Tuning an antibody Fv against HypA

A histidine on a helix of HypA, a hydrogenase maturation factor from Aquifex aeolicus, marks the spot where loops from both chains of this antibody Fv converge. The structures and every effect on binding described here come from computational prediction, and none has been measured.

Target sequence: MHEFSIVQSLLTLIEDYARENNAKSVTKVVVSIGVLSGVEPHLLEMAFNTFKEGTVAEKAELIMEIEKLKIKCMDCGKESEKEELNMLCPGCGSLNTQIISGQDMFLKSLELEVD

Starting Fv: VH: EVQLVQSGAEVKKPGASVKVSCKASGYDFDDDFMHWVRQAPGQGLEWIGGIIPTFELPKYRRKFQGRVTMTADTSTSTVYMELSSLRSEDTAVYYCTRTSFRSPDYALDYWGQGTLVTVSS VL: DVQVTQSPSSLSASVGDRVTITCRSSQSLTGYGGRDYLSWYLHKPGKAPQLLIYGASNRASGVPDRFSGSGSGTDFTLTISSLQPEDFATYYCLQTKGAPRTFGQGTKVEIK

Here is the predicted structure of the unmutated complex.
Amino acid sequence: MHEFSIVQSLLTLIEDYARENNAKSVTKVVVSIGVLSGVEPHLLEMAFNTFKEGTVAEKAELIMEIEKLKIKCMDCGKESEKEELNMLCPGCGSLNTQIISGQDMFLKSLELEVD
Amino acid sequence: EVQLVQSGAEVKKPGASVKVSCKASGYDFDDDFMHWVRQAPGQGLEWIGGIIPTFELPKYRRKFQGRVTMTADTSTSTVYMELSSLRSEDTAVYYCTRTSFRSPDYALDYWGQGTLVTVSS
Amino acid sequence: DVQVTQSPSSLSASVGDRVTITCRSSQSLTGYGGRDYLSWYLHKPGKAPQLLIYGASNRASGVPDRFSGSGSGTDFTLTISSLQPEDFATYYCLQTKGAPRTFGQGTKVEIK
Repeated sequence: MHEFSIVQSLLTLIEDYARENNAKSVTKVVVSIGVLSGVEPHLLEMAFNTFKEGTVAEKAELIMEIEKLKIKCMDCGKESEKEELNMLCPGCGSLNTQIISGQDMFLKSLELEVD
Repeated sequence: EVQLVQSGAEVKKPGASVKVSCKASGYDFDDDFMHWVRQAPGQGLEWIGGIIPTFELPKYRRKFQGRVTMTADTSTSTVYMELSSLRSEDTAVYYCTRTSFRSPDYALDYWGQGTLVTVSS
Repeated sequence: DVQVTQSPSSLSASVGDRVTITCRSSQSLTGYGGRDYLSWYLHKPGKAPQLLIYGASNRASGVPDRFSGSGSGTDFTLTISSLQPEDFATYYCLQTKGAPRTFGQGTKVEIK
């Protein structure tokens, strides 16, 4: 459900960037989707492709880059990409870890067509 | 069991409006995209638009923009399509149909029984 | 808008025949995870359309095994392996990758 709210916000942001850069159209939209973001890529894609029609992004391709969970162990200092979605350090087994990436969804880049 | 039950047939004059209802049952109404599709006599199926009921967020096919309004009442699990400035070519059977957001293919899996709208002078 | 074009517009076949209907899209219907946003419907006069195939190749619940879908990207096929008397109908493909949703023009299958 929140994917539709995200798409409305994303399209507003895209429109603002296009206007600020005098773009005639947006051709590519790249987003990063963290595995822990709660965003479903297939639903985000459907929402974007449905609601981009009639906007400056009408012909844009959506590129969704899935960002894996990365943690830093605060006991041993290792940074690890996690295939299992847990907070265990694979090097030393500590649970004293912090998320480095994979928690957020954000706009990475736009490709614009200017005049 | 998923069911979509539509309001009954309508006869209208050119220039009038028609409002067709579609009541959903048998599932959580807050996880779908409700569409309206019509078929005029001798013609194929034509998508008119749809609405995401939870946000009351509509999307209309361009040729209907300005003449169609879709609304939803989540408390009664009912969506409505109103088509104004009716013309004879709007004579058709109107279907409501849904896409479940739990299905990644977004097909139209359940259909209402259809509502015949006849526009004649 | 994404256009989908069916072929043929109509056909006549006998009970037991193999029937093939094609659907061609003006743009690729492939999306996230390799999914193809193409579905097939059966429509008889006086009845609501019925979903037959979703995701290009997946048979909907309750649909007989004689119906199958294939293809990807821009080219898709519905096959009825052994036509039955109840299969005379008009068949439609639908793209759901984007808005507007667009149907093919339909293929009328007449049984003789």

HC and LC denote the antibody's heavy and light chains, each numbered sequentially as shown rather than by an antibody scheme. The histidine is target His42. Next to it, target Leu43 and Met46 lead into a nonpolar patch with Met1, Phe4 and Phe51, while Glu45, Asn49, Thr50 and Glu53 form a polar stretch. At the start, HC covers the nonpolar patch and LC lies mainly along the polar stretch. Each step makes one replacement in the template, the best design up to that point.

1. LC p.Pro100His replaces a CDR-L3 proline that only grazes target Glu53. Predicted affinity is essentially unchanged, and the template stays as it is. The histidine rests against Glu53 and hydrogen bonds to it, but HC Lys59 loses its packing and backbone hydrogen bond there. The replacement may simply trade one partner of the glutamate for another.

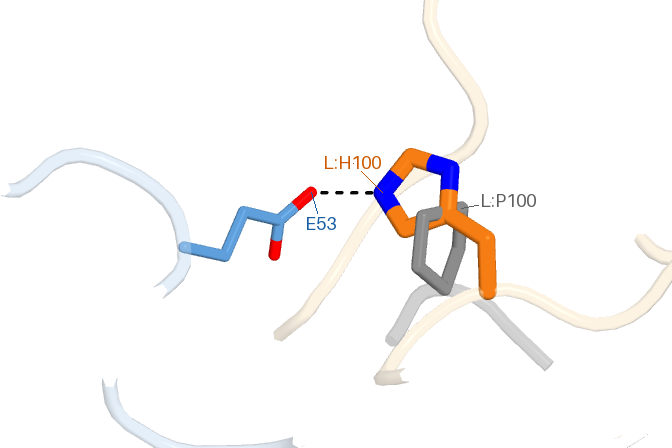
LC p.Pro100His beside target Glu53, with the old side chain in gray, the new one in orange and the target in blue. The close-ups each come from a single predicted structure, whose polar contacts are dashed; the text follows the consensus of the predictions, so the two can differ.

2. HC p.Ile52Leu moves a branch point in a CDR-H2 side chain that sits against target Phe4 and Phe51. Predicted binding is weaker, so isoleucine stays. Leucine reaches Phe4 but misses Phe51. HC Phe33 also comes away from target Thr50, and HC Pro104 and Tyr106 stop packing against target His42. Since the two isomers are similarly hydrophobic, shape is the likely cause.

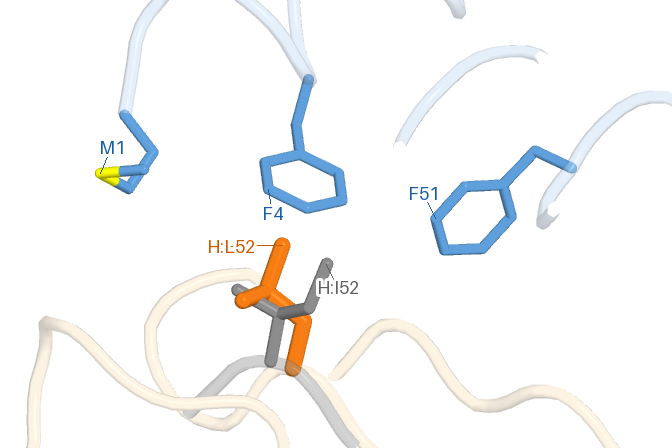
HC p.Ile52Leu with target Met1, Phe4 and Phe51.

3. In CDR-H3, HC p.Tyr106Ile removes a tyrosine that lies against target His42, Leu43 and Met46 and hydrogen bonds to the backbone of His42 and Leu43. Predicted affinity is probably lower, and the template keeps tyrosine. Isoleucine holds only Met46. Without the ring's reach or its hydroxyl, it presumably cannot combine nonpolar packing with a polar link to the helix.

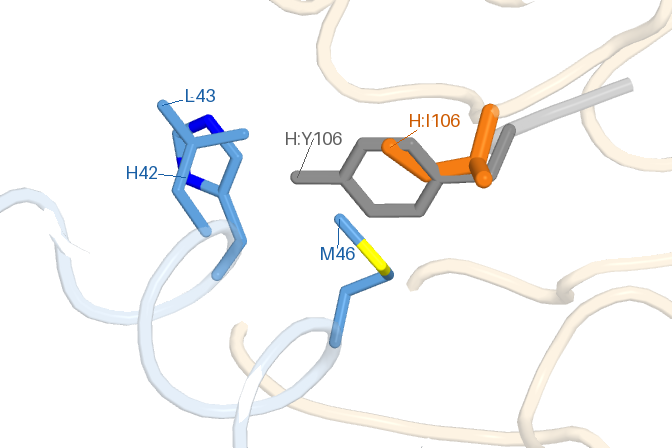
HC p.Tyr106Ile with target His42, Leu43 and Met46.

4. LC p.Gly98Leu adds a side chain in CDR-L3, where glycine scarcely meets target Asn49. Predicted affinity is higher, and this design becomes the template. The leucine packs against Asn49, with no contact changes elsewhere. It plausibly fills space that glycine leaves open, since even a polar residue offers surface to pack against.

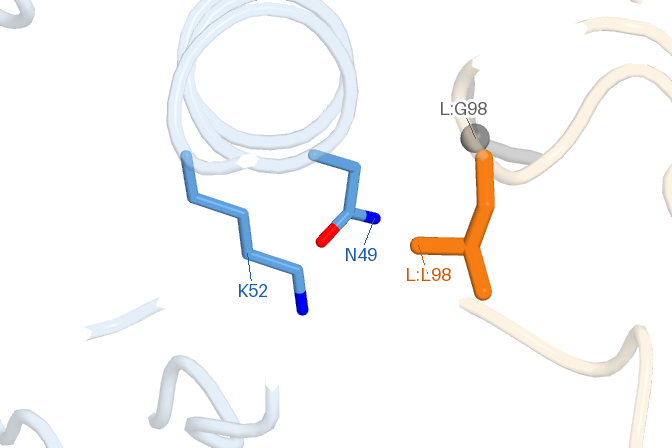
LC p.Gly98Leu with target Asn49 and Lys52.

5. HC p.Glu56Asp shortens an acidic CDR-H2 residue that has no consistent contact with the target. Predicted binding is about the same, and glutamate is retained. Aspartate finds no partner either, which fits the outcome. LC Tyr32 and Arg35 gain hydrogen bonds to target His42, but these distant changes bring no evident benefit.

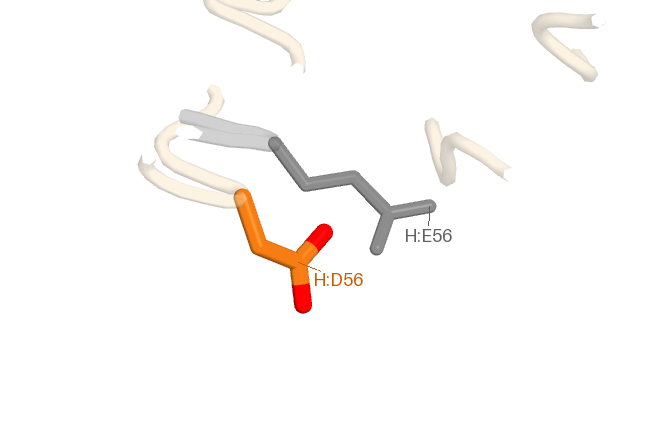
HC p.Glu56Asp, with no target residue near enough to draw.

6. LC p.Ala99Arg puts a long, charged side chain where a CDR-L3 alanine nestles against target Thr50. Predicted binding is far weaker, and the replacement is dropped. The complex can no longer be modelled with confidence, so the arginine's contacts cannot be described. A reasonable guess is that a space suited to a methyl group cannot take arginine, even with target Glu53 nearby to attract its charge.

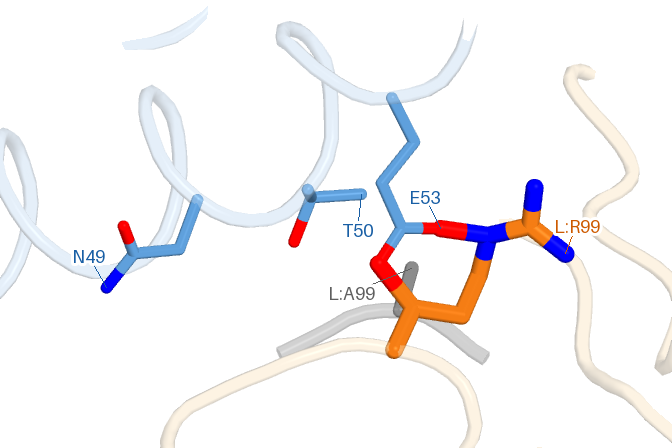
LC p.Ala99Arg with target Asn49, Thr50 and Glu53.

7. LC p.Leu98Thr exchanges the leucine lying against target Asn49 for a smaller, polar residue. The result is lower predicted affinity, so leucine remains. Threonine still packs against Asn49 and adds a hydrogen bond to its backbone, as does the backbone of LC Ala99. The contacts alone do not explain the loss. Perhaps the new bonds fail to repay the cost of stripping water from polar groups.

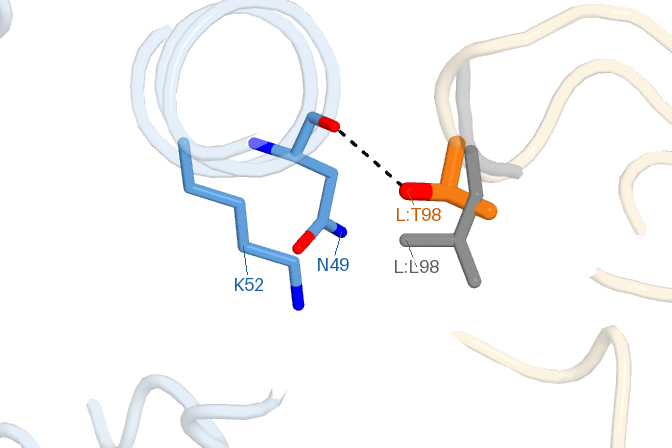
LC p.Leu98Thr with target Asn49 and Lys52.

8. In CDR-H1, HC p.Asp31Tyr substitutes an aromatic ring for an aspartate that touches target Met1. Predicted affinity hardly moves, and the template stands. Tyrosine touches the same methionine. Elsewhere HC Tyr106 gains target Leu43, while HC Phe55 loses target Phe4 and HC Phe101 loses target Met46. The extra bulk seems to redistribute packing without improving it.

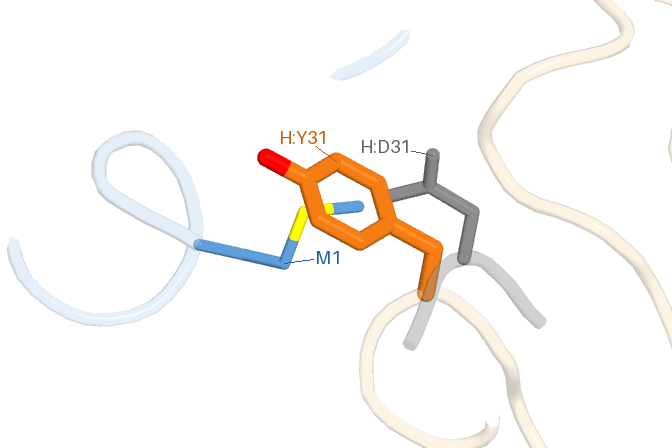
HC p.Asp31Tyr beside target Met1.

9. HC p.Pro104Asn replaces a CDR-H3 proline that leans on target His42. There is no appreciable change in predicted binding, and proline is kept. Asparagine makes no lasting target contact, HC Tyr106 loses its hydrogen bond to the His42 backbone, and HC Phe55 and Phe101 shift from target Met1 to His2. Apparently the interface can adjust to losing this proline.

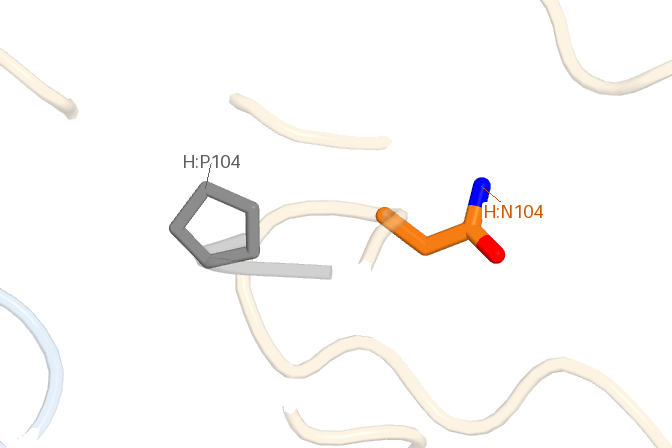
HC p.Pro104Asn, with the old binder laid onto the new pose and no target residue near enough to draw.

10. HC p.Phe55Val trims a CDR-H2 residue whose ring covers target Met1 and Phe4. Predicted affinity stays level, leaving the template unchanged. Valine keeps only Met1, which now meets HC Thr54 instead of HC Phe101, and LC Pro100 settles against target Glu53. The ring's contact with Phe4 therefore looks dispensable, perhaps because other HC side chains also cover that residue.

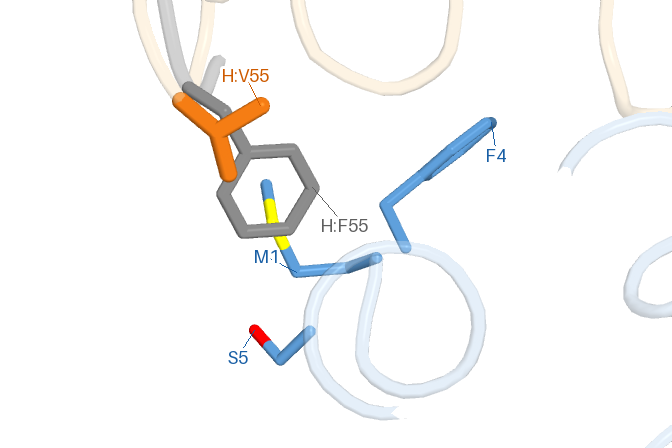
HC p.Phe55Val with target Met1, Phe4 and Ser5.

11. LC p.Tyr32Met alters a CDR-L1 residue that packs against target Pro41, His42 and Met64 and hydrogen bonds through its own backbone to target Glu45. Predicted binding is probably weaker, so tyrosine stays. Methionine preserves all of these contacts, which leaves the difference unexplained. A flat, rigid ring may fit this surface better than a flexible chain does.

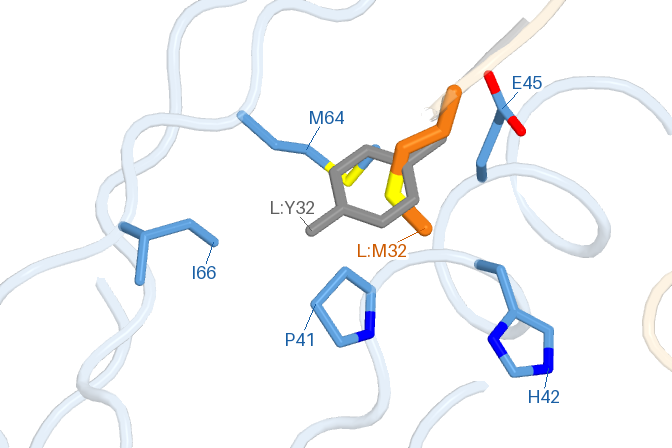
LC p.Tyr32Met with target Pro41, His42, Glu45, Met64 and Ile66.

12. HC p.Phe101Leu puts a smaller side chain at the CDR-H3 position touching target Met1, Phe4, Leu43 and Met46. Predicted binding is stronger, and the replacement joins LC Leu98 in the template. The new leucine touches only Met1 and Phe4. HC Phe33 now reaches target Met46, while HC Ile52 loses target Phe51. Added contact is thus an unlikely explanation, but the smaller residue may let the surrounding loops settle more comfortably.

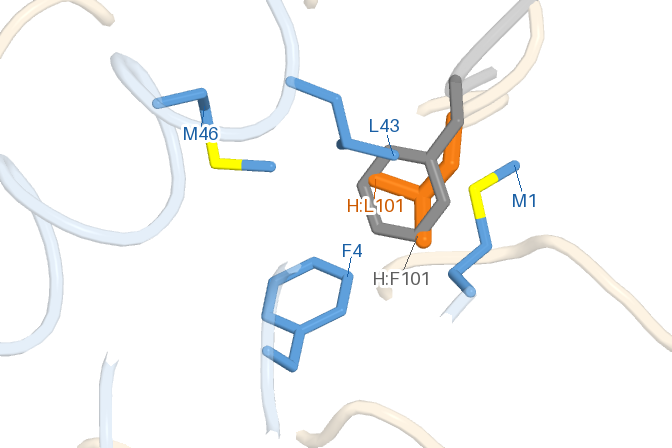
HC p.Phe101Leu with target Met1, Phe4, Leu43 and Met46.

13. LC p.Leu98Gly restores the original glycine, removing the side chain that rests on target Asn49. Predicted affinity is about the same, and the template keeps leucine. Glycine again hardly reaches Asn49, but HC Tyr106 gains packing against target His42 and Leu43 and a hydrogen bond to the Leu43 backbone. These may offset the loss, suggesting that the benefit seen in step 4 depends on the rest of the interface.

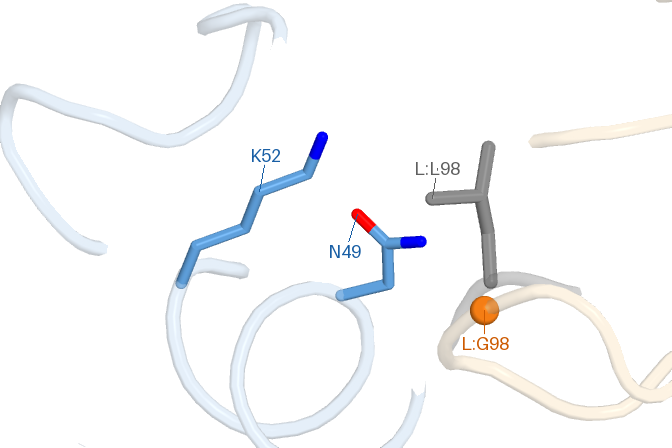
LC p.Leu98Gly with target Asn49 and Lys52.

14. LC p.Lys97Tyr replaces a CDR-L3 lysine that merely brushes target Asn49. Predicted affinity is slightly higher, and tyrosine enters the template. It packs against target Glu45 and hydrogen bonds to it, while its backbone bonds to Asn49. HC Tyr106 also gains packing against target His42 and Leu43, moving its hydrogen bond from the His42 backbone to that of Leu43. A ring tipped with a hydroxyl appears to engage this polar stretch better than the flexible lysine, despite lysine's complementary charge.

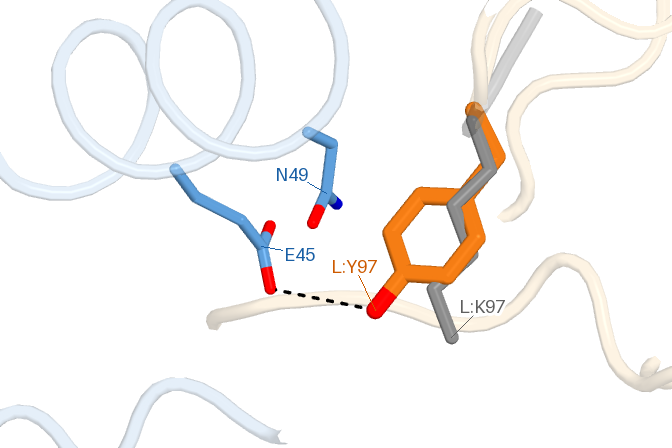
LC p.Lys97Tyr with target Glu45 and Asn49.

15. HC p.Leu57Met lengthens a CDR-H2 side chain in contact with target Gln8 and Phe51. Predicted binding holds steady, and leucine is retained. Methionine keeps both partners and reaches target Phe4 too, while HC Ile52 regains Phe51. LC Tyr37 takes over from LC Arg35 in hydrogen bonding to target His42. The extra packing may be balanced by the cost of ordering a more flexible side chain.

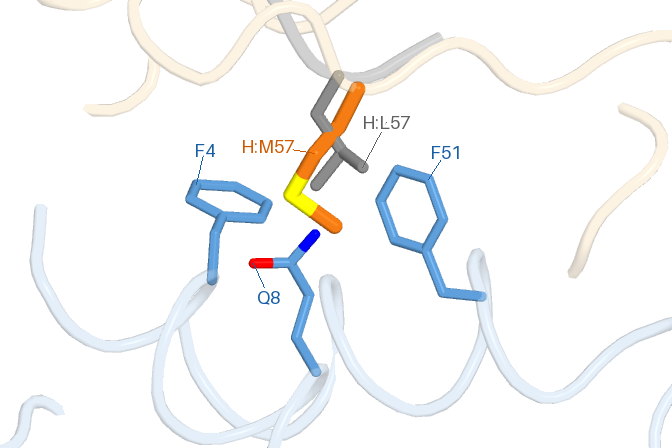
HC p.Leu57Met with target Phe4, Gln8 and Phe51.

16. LC p.Leu98Gly again removes the leucine against target Asn49, this time with LC Tyr97 next door. Predicted binding is slightly weaker, so leucine stays. Glycine makes only glancing contact, although LC Tyr97 now packs against Asn49. New hydrogen bonds appear elsewhere, but LC Arg35 lets go of target His42 and HC Phe55 leaves target Phe4. Taken together, the steps at this position suggest that leucine's packing helps to a degree that varies with its surroundings.

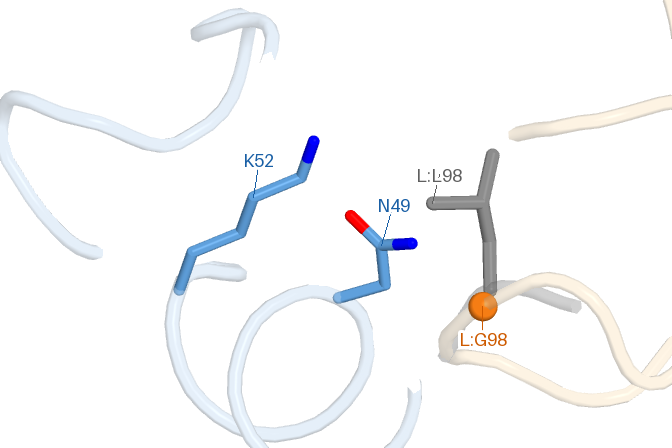
LC p.Leu98Gly beside target Asn49 and Lys52.

The best design carries HC p.Phe101Leu, LC p.Lys97Tyr and LC p.Gly98Leu. Its predicted affinity is far higher than that of the starting Fv, and its interface is modelled with confidence.

Final Fv: VH: EVQLVQSGAEVKKPGASVKVSCKASGYDFDDDFMHWVRQAPGQGLEWIGGIIPTFELPKYRRKFQGRVTMTADTSTSTVYMELSSLRSEDTAVYYCTRTSLRSPDYALDYWGQGTLVTVSS VL: DVQVTQSPSSLSASVGDRVTITCRSSQSLTGYGGRDYLSWYLHKPGKAPQLLIYGASNRASGVPDRFSGSGSGTDFTLTISSLQPEDFATYYCLQTYLAPRTFGQGTKVEIK

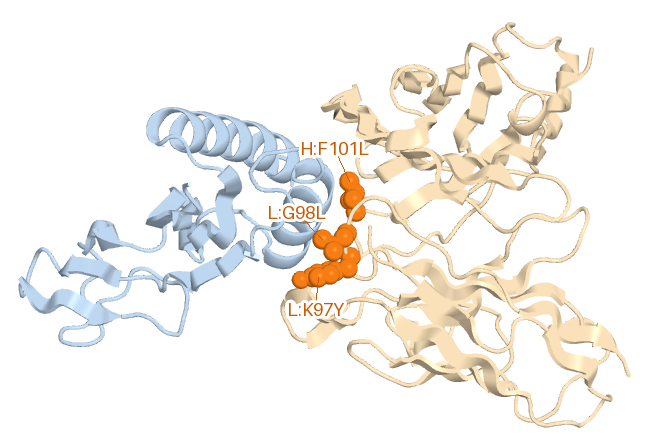
The whole final complex, with the target in pale blue, the binder in pale orange and the side chains that differ from the start as orange spheres.

Over the target's nonpolar patch, the predictions favor hydrophobic side chains chosen for fit more than for size. That means isoleucine rather than leucine at HC 52, against target Phe4, and leucine rather than phenylalanine at HC 101, which meets target Met1, Phe4 and Leu43 in the final model. Around target His42 they probably favor tyrosine at both HC 106 and LC 32.

Along the polar stretch, they lean slightly toward tyrosine at LC 97 to engage target Glu45 and Asn49. They also favor leucine at LC 98 against Asn49, though its advantage over glycine ranges from clear to negligible, and a small alanine at LC 99 against target Thr50. HC Lys59 forms a salt bridge with target Glu53, and LC Arg35 and Arg101 hydrogen bond to target His42 and Thr50 respectively, but no step tests these antibody residues.

The replacements tried at HC 31, 55, 56, 57 and 104 and at LC 100 make little predicted difference. The predictions argue most strongly against arginine at LC 99, then against threonine at LC 98 and leucine at HC 52, and more tentatively against giving up either tyrosine beside target His42. On this surface, an extra hydrogen bond or contact is not enough by itself to strengthen predicted binding.